# Shaping a nanobody against a DUF3551 domain

This site on the DUF3551 domain-containing protein from Tardiphaga sp. poses a mixed chemical problem. A strand and a polar loop offer hydrogen bonds beside aromatic and aliphatic side chains, so a binder must cover nonpolar surface without leaving polar groups buried and unpaired. Every structure and every effect on binding described here is predicted by computation, not measured.

Target: MKYRLNYLWAIIAVVVSSSSAFADITYNNPRVNNRPVDWCLNPAVQCGRPAADRFCEIAHAGTAVRFHGQRSAVATLILSNKQMCTLNRFDHCDRFDKIVCSATRFD

Starting nanobody: QVQLQESGGGLVQPGGSLRLSCAASGTTLSSNVLGWYRQAPGKERELVASIIEVNNIGYAESVEGRFTISRDNVKNTLYLQMNSLKPEDTAMYYCRDFTTKSWGQGTQVTVSS

Structure prediction before any mutation:
């Protein structure tokens, strides 16, 4: 009963990767075609990060590092197909109120 | 041939203001994705402000509330209004047209007491 994993500690001297110093760009109430960006990339699916990443791509600003959503008071634009999410008594639209993109130094 | 020419840089005291201009020829800026980059000595070039094609404006956290990007379609010119300048804003500032993939030559901004 002398088998120890204790010496695995000496092997785990992991060099922590330094994070790249990219400037983050904040888009408040992001819009495309002058419409609020829908929370979902496709109707009711691929919500949050997939839509935020597509927005950052359109903005030439890399990928989304942070984002926040909320219920929309108005119709929203679905980025995959440019269709509108419309409000009625049975349907809701959610939008981004903030997307932070990881802007790169290079295109 | 697309050309971007920056101007308006200079030496300014902390708390001061400058307005940078980027005049374009060979393209019409009105619907292009545009930005301002800066590069400080010993640092990587970083995006500080952008306008995308649908009148959506983004700022780096370090400049939000102090810098204002704008476009004058009649003059075909991109602007950066820089207020409350700090020593850490010292850099070469570059205009970028993402749509045409064009860079300007840069204008130096130096903030020093």
């Amino acid at each position: 009963m002398k088998y120890r994993l204790n010496y695995l500690w000496a092997i785990i001297a992991v060099v922590v990767s330094s994070s790249s110093a990219f400037a983050d760009i904040t888009y408040n109430n992001p819009r495309v075609n002058n419409r609020p960006v829908d929370w979902c990339l496709n109707p009711a699916v691929q919500c949050g990060r997939p839509a935020a990443d597509r927005f950052c791509e359109i903005a030439h600003a890399g990928t989304a590092v942070r984002f926040h959503g909320q219920r929309s008071a108005v119709a929203t634009l679905i980025l995959s197909n440019k269709q509108m999410c419309t409000l009625n008594r049975f349907d809701h639209c959610d939008r981004f109120d903030k997307i932070v993109c990881s802007a790169t130094r290079f295109d | 041939q697309v050309q971007l020419q920056e101007s308006g840089g200079g030496l300014v005291q902390p708390g001061g203001s400058l307005r940078l201009s980027c005049a374009a020829s060979g393209t019409t800026l009105s619907s292009n994705v545009l930005g301002w980059y800066r590069q400080a000595p010993g640092k990587e070039r970083e995006l500080v402000a952008s306008i995308i094609e649908v009148n959506n404006i983004g700022y780096a956290e370090s400049v939000e509330g102090r810098f204002t990007i704008s476009r004058d379609n009649v003059k075909n010119t991109l602007y950066l209004q820089m207020n409350s300048l700090k020593p850490e804003d010292t850099a070469m500032y570059y205009c970028r047209d993402f749509t045409t993939k064009s860079w300007g030559q840069g204008t130096q901004v130096t903030v020093s007491s």

Numbering is sequential along each chain and follows no antibody scheme. Each step makes replacements in the nanobody and is compared with the reference, the best design so far.

## CDR2 and the target's aromatic patch

Step 1 is V54Y+N56I+Y59I. V54 has no persistent partner, N56 rests on target P30 and F55 and hydrogen-bonds to the R31 backbone, and Y59 pairs backbone to backbone with target T26. Predicted binding is reduced, and the variant cannot be placed reliably. Isoleucine cannot make a side-chain hydrogen bond to R31, a possible cause, but the three replacements are not separated.

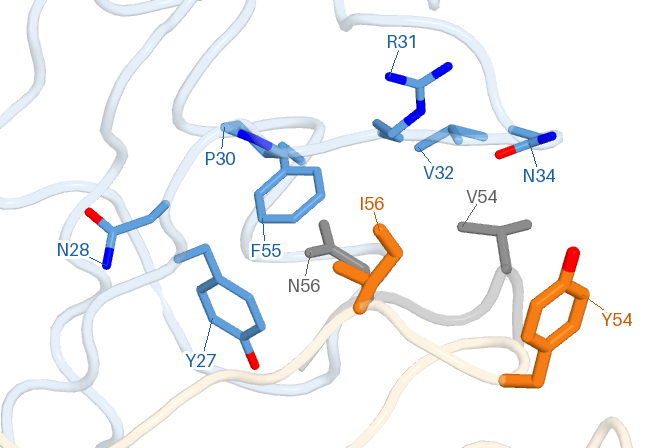
N56I and V54Y near target P30, R31 and F55, with old side chains in gray, new ones in orange and target residues in blue. These views use one predicted model apiece and draw its polar contacts as dashes; the text counts only contacts that most of the models share.

Step 2, S50F+I57Y, changes a serine that hydrogen-bonds to target Y27 and an isoleucine that grazes T26 and Y27. The variant scores far below the reference and has no well-defined binding mode. Two added rings may crowd the target strand, and phenylalanine lacks the serine's hydroxyl.

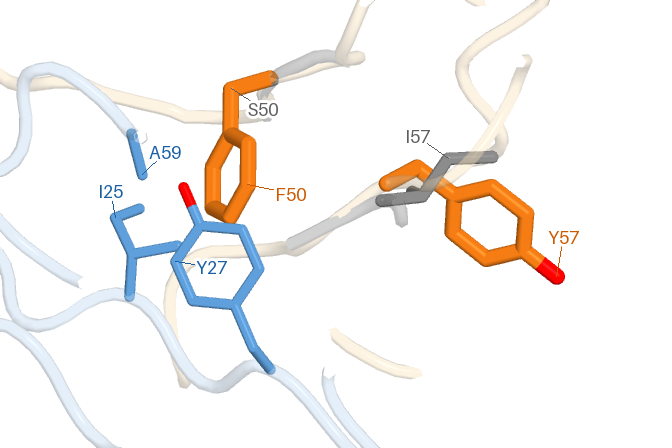
S50F and I57Y, laid onto the reference pose, with target I25, Y27 and A59.

In step 3, N55D puts a charge on a residue with no stable target contact. The replacement is predicted to be neutral and is not kept. D55 also finds no partner, which may explain the indifference. Two framework contacts disappear without apparent cost: Y37 with target R105, and E46 with target A23.

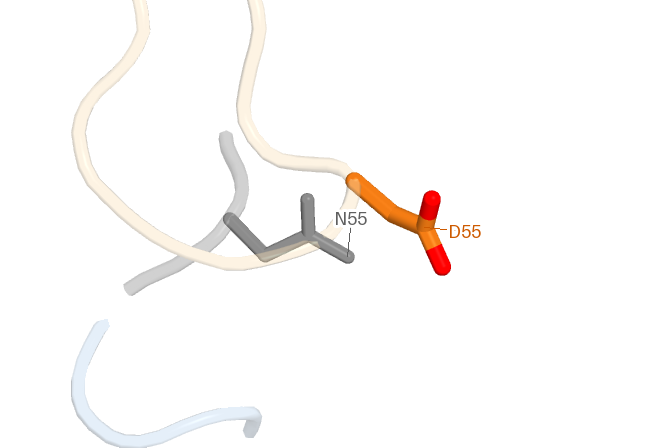
N55D, with no target residue near enough to be drawn.

## CDR3 and the target's C-terminus

Step 4, R96K, alters the arginine that forms a salt bridge with target D107. Predicted binding is essentially unchanged, and R96 stays. Lysine keeps the charge but makes no lasting contact, and nanobody Y37 again leaves target R105. The salt bridge seems to contribute little, as is common for ion pairs open to water.

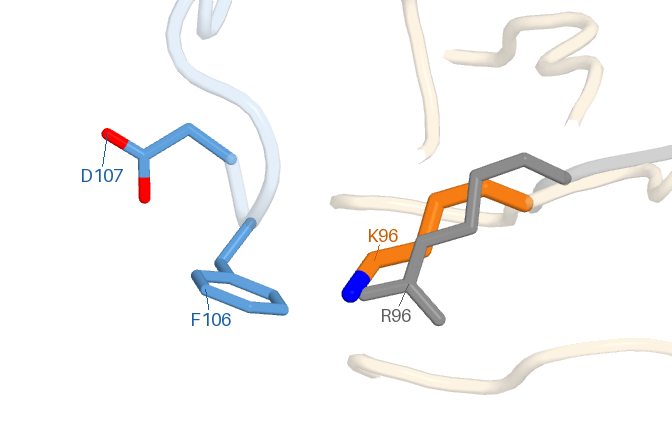
R96K beside target F106 and D107.

## The CDRs along the target's strand and helix

Step 5 combines V54P+N56R, at the unengaged valine and the asparagine that meets target P30, R31 and F55. By the model, the variant is much less likely to bind, and no dependable complex emerges. Arginine may be too long for the space, or proline may distort the loop.

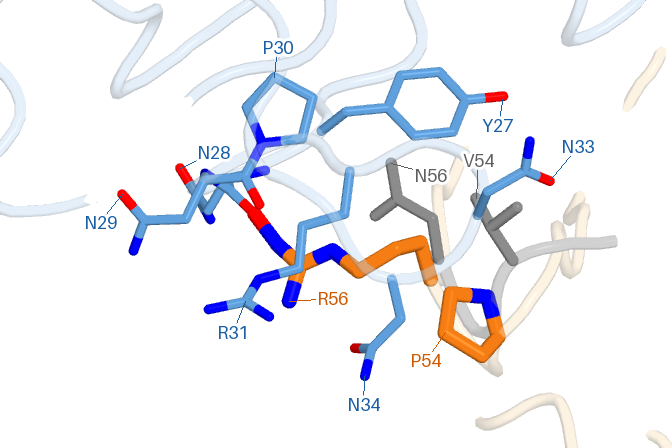
N56R and V54P near target Y27, P30, R31 and N34.

Step 6 makes N56L alone, exchanging the amide that bonds to the target R31 backbone for a hydrocarbon of similar size. It is predicted to be strongly deleterious. The nanobody's placement becomes uncertain, and here a single replacement is responsible. Loss of the hydrogen bond is a likely reason, although leucine's shape may also fit poorly.

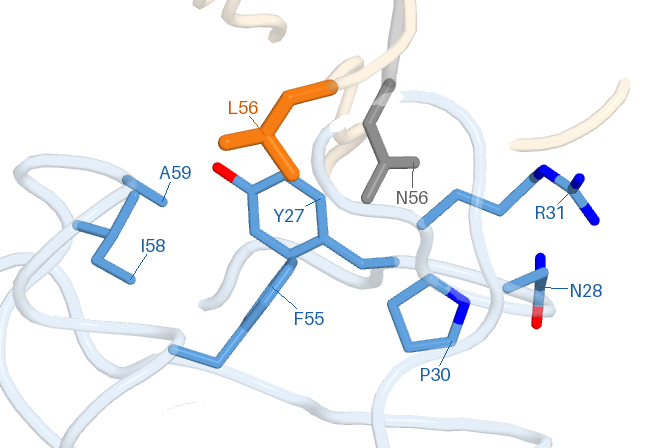
N56L among target Y27, P30, R31 and F55.

Step 7 is I52V+Y59P. I52 lies against target Y27, F55 and A59, while the Y59 backbone bonds to target T26. The pair scores below the reference and yields no trustworthy geometry. Proline lacks a backbone NH and may disrupt the pairing with T26, but this step cannot divide the blame.

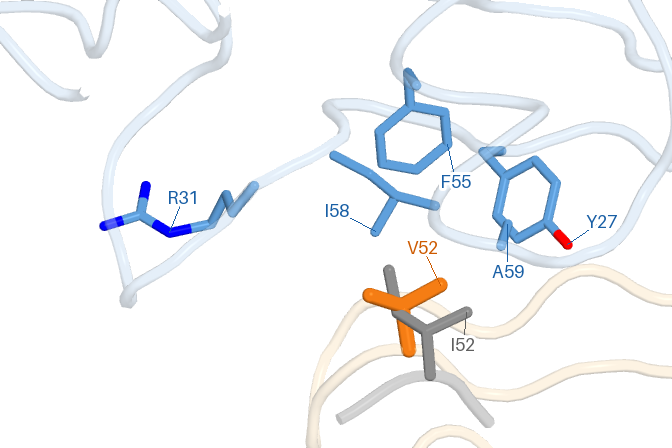
I52V facing target Y27, F55 and A59.

Step 8, V33T, adds polarity where CDR1 touches target H60. Predicted binding is about the same, so valine remains. T33 still rests on H60, while the framework contacts with target R105 through Y37 and with A23 through E46 lapse. Threonine's branched shape probably stands in for valine's.

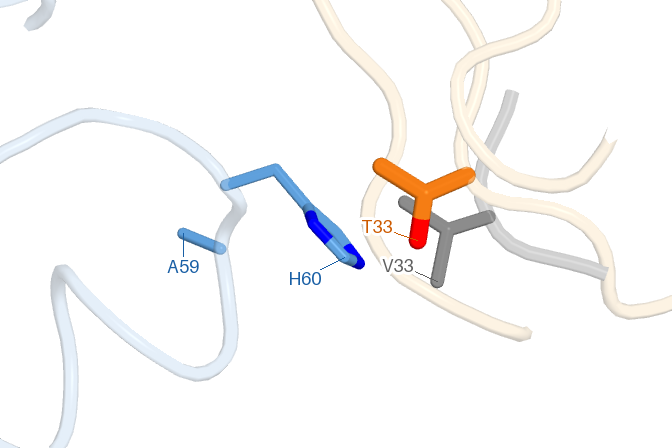
V33T next to target A59 and H60.

Step 9, S50T+N56F, replaces the hydrogen-bond partners of target Y27 and the R31 backbone, respectively. Predicted binding is greatly reduced, with no convincing arrangement of the two chains. Phenylalanine, like leucine, offers R31 no hydrogen bond, which could suffice as an explanation. The effect of T50 alone is unknown.

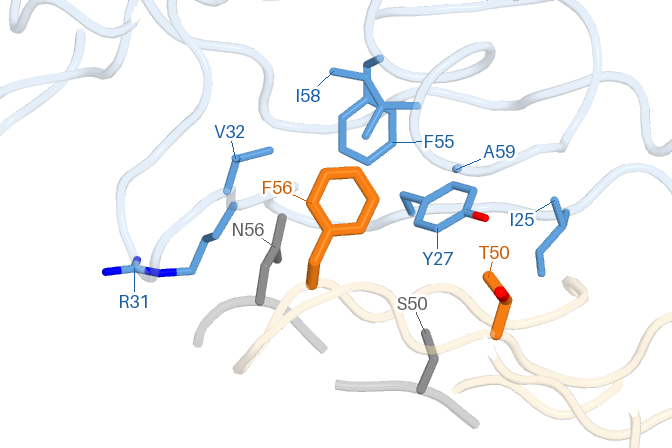
N56F and S50T with target I25, Y27, R31 and F55.

In step 10, S50G removes the side chain that bonds to target Y27. The variant scores about level with the reference and is not carried forward. G50 only brushes Y27, and nanobody Y37 and E46 again lose their contacts. The serine's hydrogen bond appears dispensable, so its loss alone is unlikely to explain step 2.

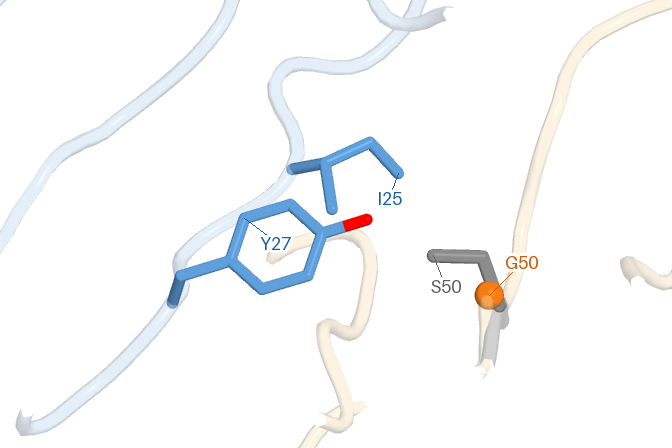
S50G beside target I25 and Y27.

Step 11 is I57T+T99N. I57 makes glancing contact with target T26 and Y27, and T99 in CDR3 has no regular partner. By the model, this variant is more likely to bind, and it becomes the reference. T57 touches the same residues just as lightly, N99 stays unengaged, and nanobody Y37 loses target R105. These contacts do not explain the gain.

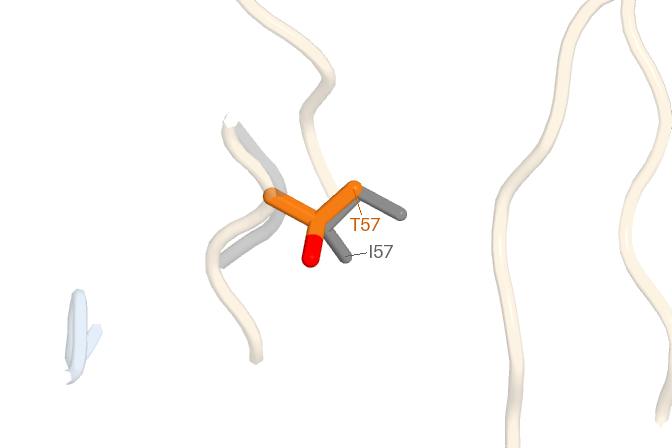
I57T, shown without target residues because none is close enough to draw.

Step 12 makes S50D+V54I+F98L. S50 bonds to target Y27, V54 remains free, and F98 leans on target H60. The combination is predicted to be deleterious. Yet D50 both bonds to and lies against Y27, I54 stays free, and L98 still meets H60. The contacts show no clear cause, though partly burying the aspartate's charge could be costly.

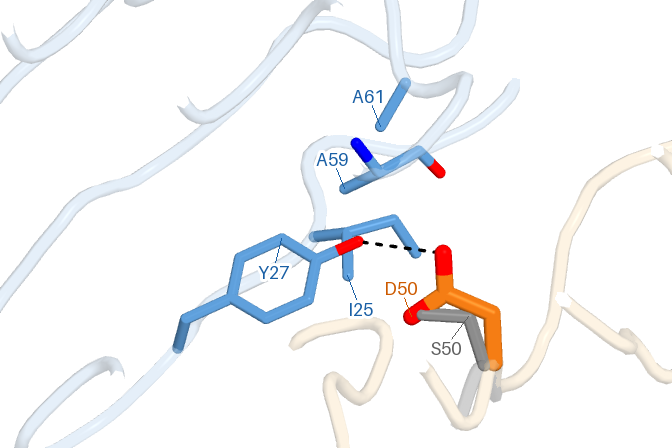
S50D near target I25, Y27, A59 and A61.

Step 13, T57L+G58Q+Y59Q, rewrites the segment beside the target strand. T57 skims target T26 and Y27, G58 skims these and I25, and Y59 supplies the backbone bond to T26. The variant scores far below the reference, and its position on the target is unresolved. A side chain at position 58 may hold the backbones apart, although the other replacements could contribute.

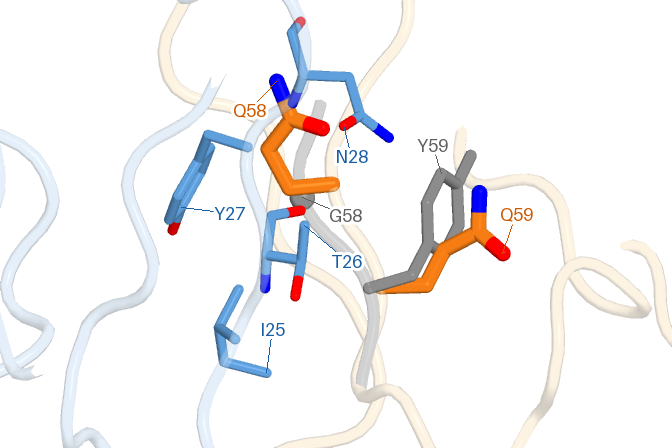
G58Q and Y59Q, superimposed on the reference pose, along target I25, T26, Y27 and N28.

## The target's polar loop and H60

Step 14 is N56T. In the current reference, N56 lies against target R31 and hydrogen-bonds to its backbone. Predicted binding is improved, and the replacement is kept. T56 preserves the bond and contacts target F55. Threonine plausibly suits this boundary because its hydroxyl can serve the polar backbone while its methyl group meets nonpolar surface. Isoleucine, leucine, phenylalanine and arginine all lack such a short polar side chain.

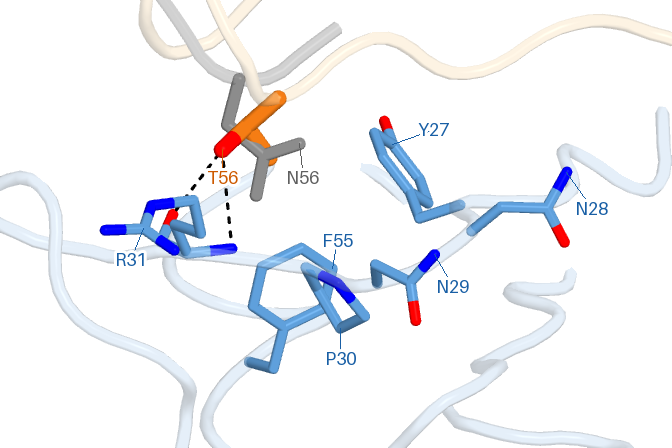
N56T among target Y27, P30, R31 and F55.

Step 15 combines I52V+F98N+K101G. I52 covers target Y27, F55 and A59, F98 touches target H60, and K101 has no consistent contact. The set is predicted to be beneficial and gives the new reference. V52 and N98 keep their predecessors' partners, and G101 has none. Nanobody T56 gains contact with target Y27, while hydrogen bonds from E53 to the target N34 backbone and from E64 to target N28 are lost.

Smaller side chains may let the loops settle differently, but no single replacement can be credited. That V52 is accommodated here points toward proline as the problem in step 7.

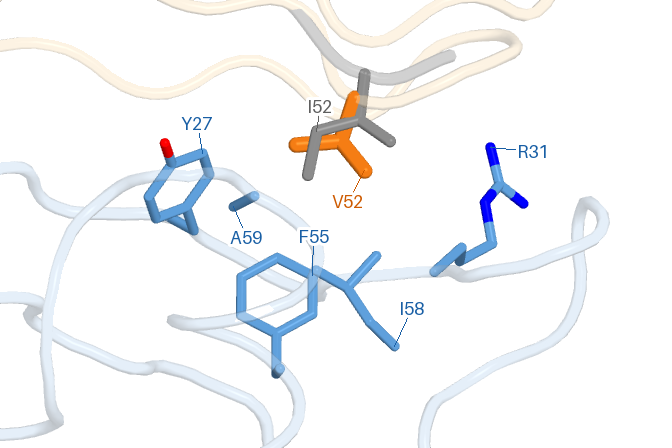
I52V with target Y27, F55, I58 and A59.

Step 16 is E53D+N98F. E53 now rests on target V32 and bonds to the N33 backbone, while N98 contacts target H60. The variant is less likely to bind, by the model, and is set aside. D53 bonds to the target N34 backbone instead and no longer touches V32. F98 keeps H60, and nanobody S50 loses its packing against target Y27. The shorter acid may fit the loop less well, or position 98 may favor asparagine.

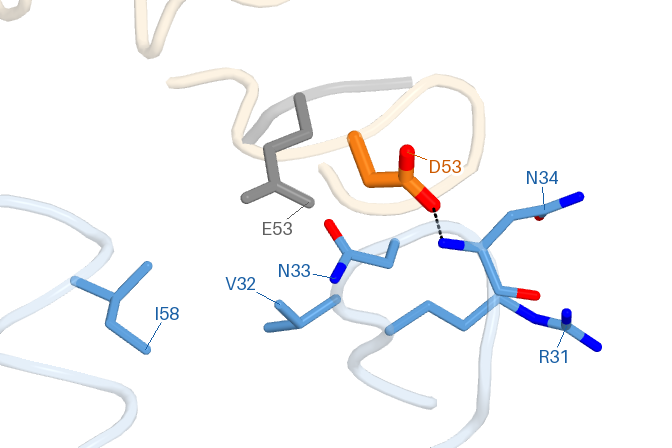
E53D beside target V32, N33 and N34.

## The whole interface

The best design is that of step 15, which carries I52V+N56T+I57T+F98N+T99N+K101G. It scores far above the starting nanobody, and its interface is predicted with confidence.

Final nanobody: QVQLQESGGGLVQPGGSLRLSCAASGTTLSSNVLGWYRQAPGKERELVASIVEVNTTGYAESVEGRFTISRDNVKNTLYLQMNSLKPEDTAMYYCRDNNTGSWGQGTQVTVSS

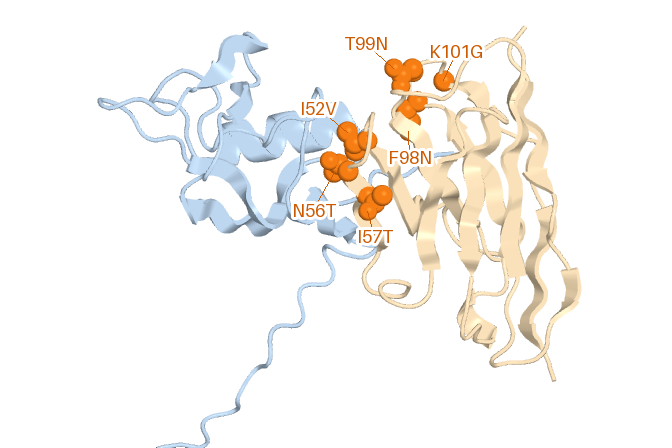
The final complex, with the target in pale blue, the nanobody in pale orange and side chains that differ from the start as orange spheres.

The predictions favor an interface carried by CDR2. The clearest preference is at position 56, for a small polar side chain that bonds to the target R31 backbone, with threonine the best of those tried. A branched aliphatic residue at 52 covers target Y27, F55 and A59, and the backbone of Y59 pairs with target T26. Nanobody E53, V54 and N55 follow the target loop from V32 to N34, and position 50 accepts serine or glycine.

Around this core, nanobody V33 and N98 meet target H60. In the framework, L47 lies on target I25 and A103, Y37 and W103 on target F106, and E44 forms a salt bridge with target R105. Conservative replacements at 33, 55 and 96 make little predicted difference in the starting design.

The predictions disfavor leucine at 56 and probably other nonpolar or long side chains there. Less certainly, because the evidence comes from combined replacements, they also disfavor bulk or charge at 50, a shorter acid at 53, large side chains at 57 and 58, and replacing Y59.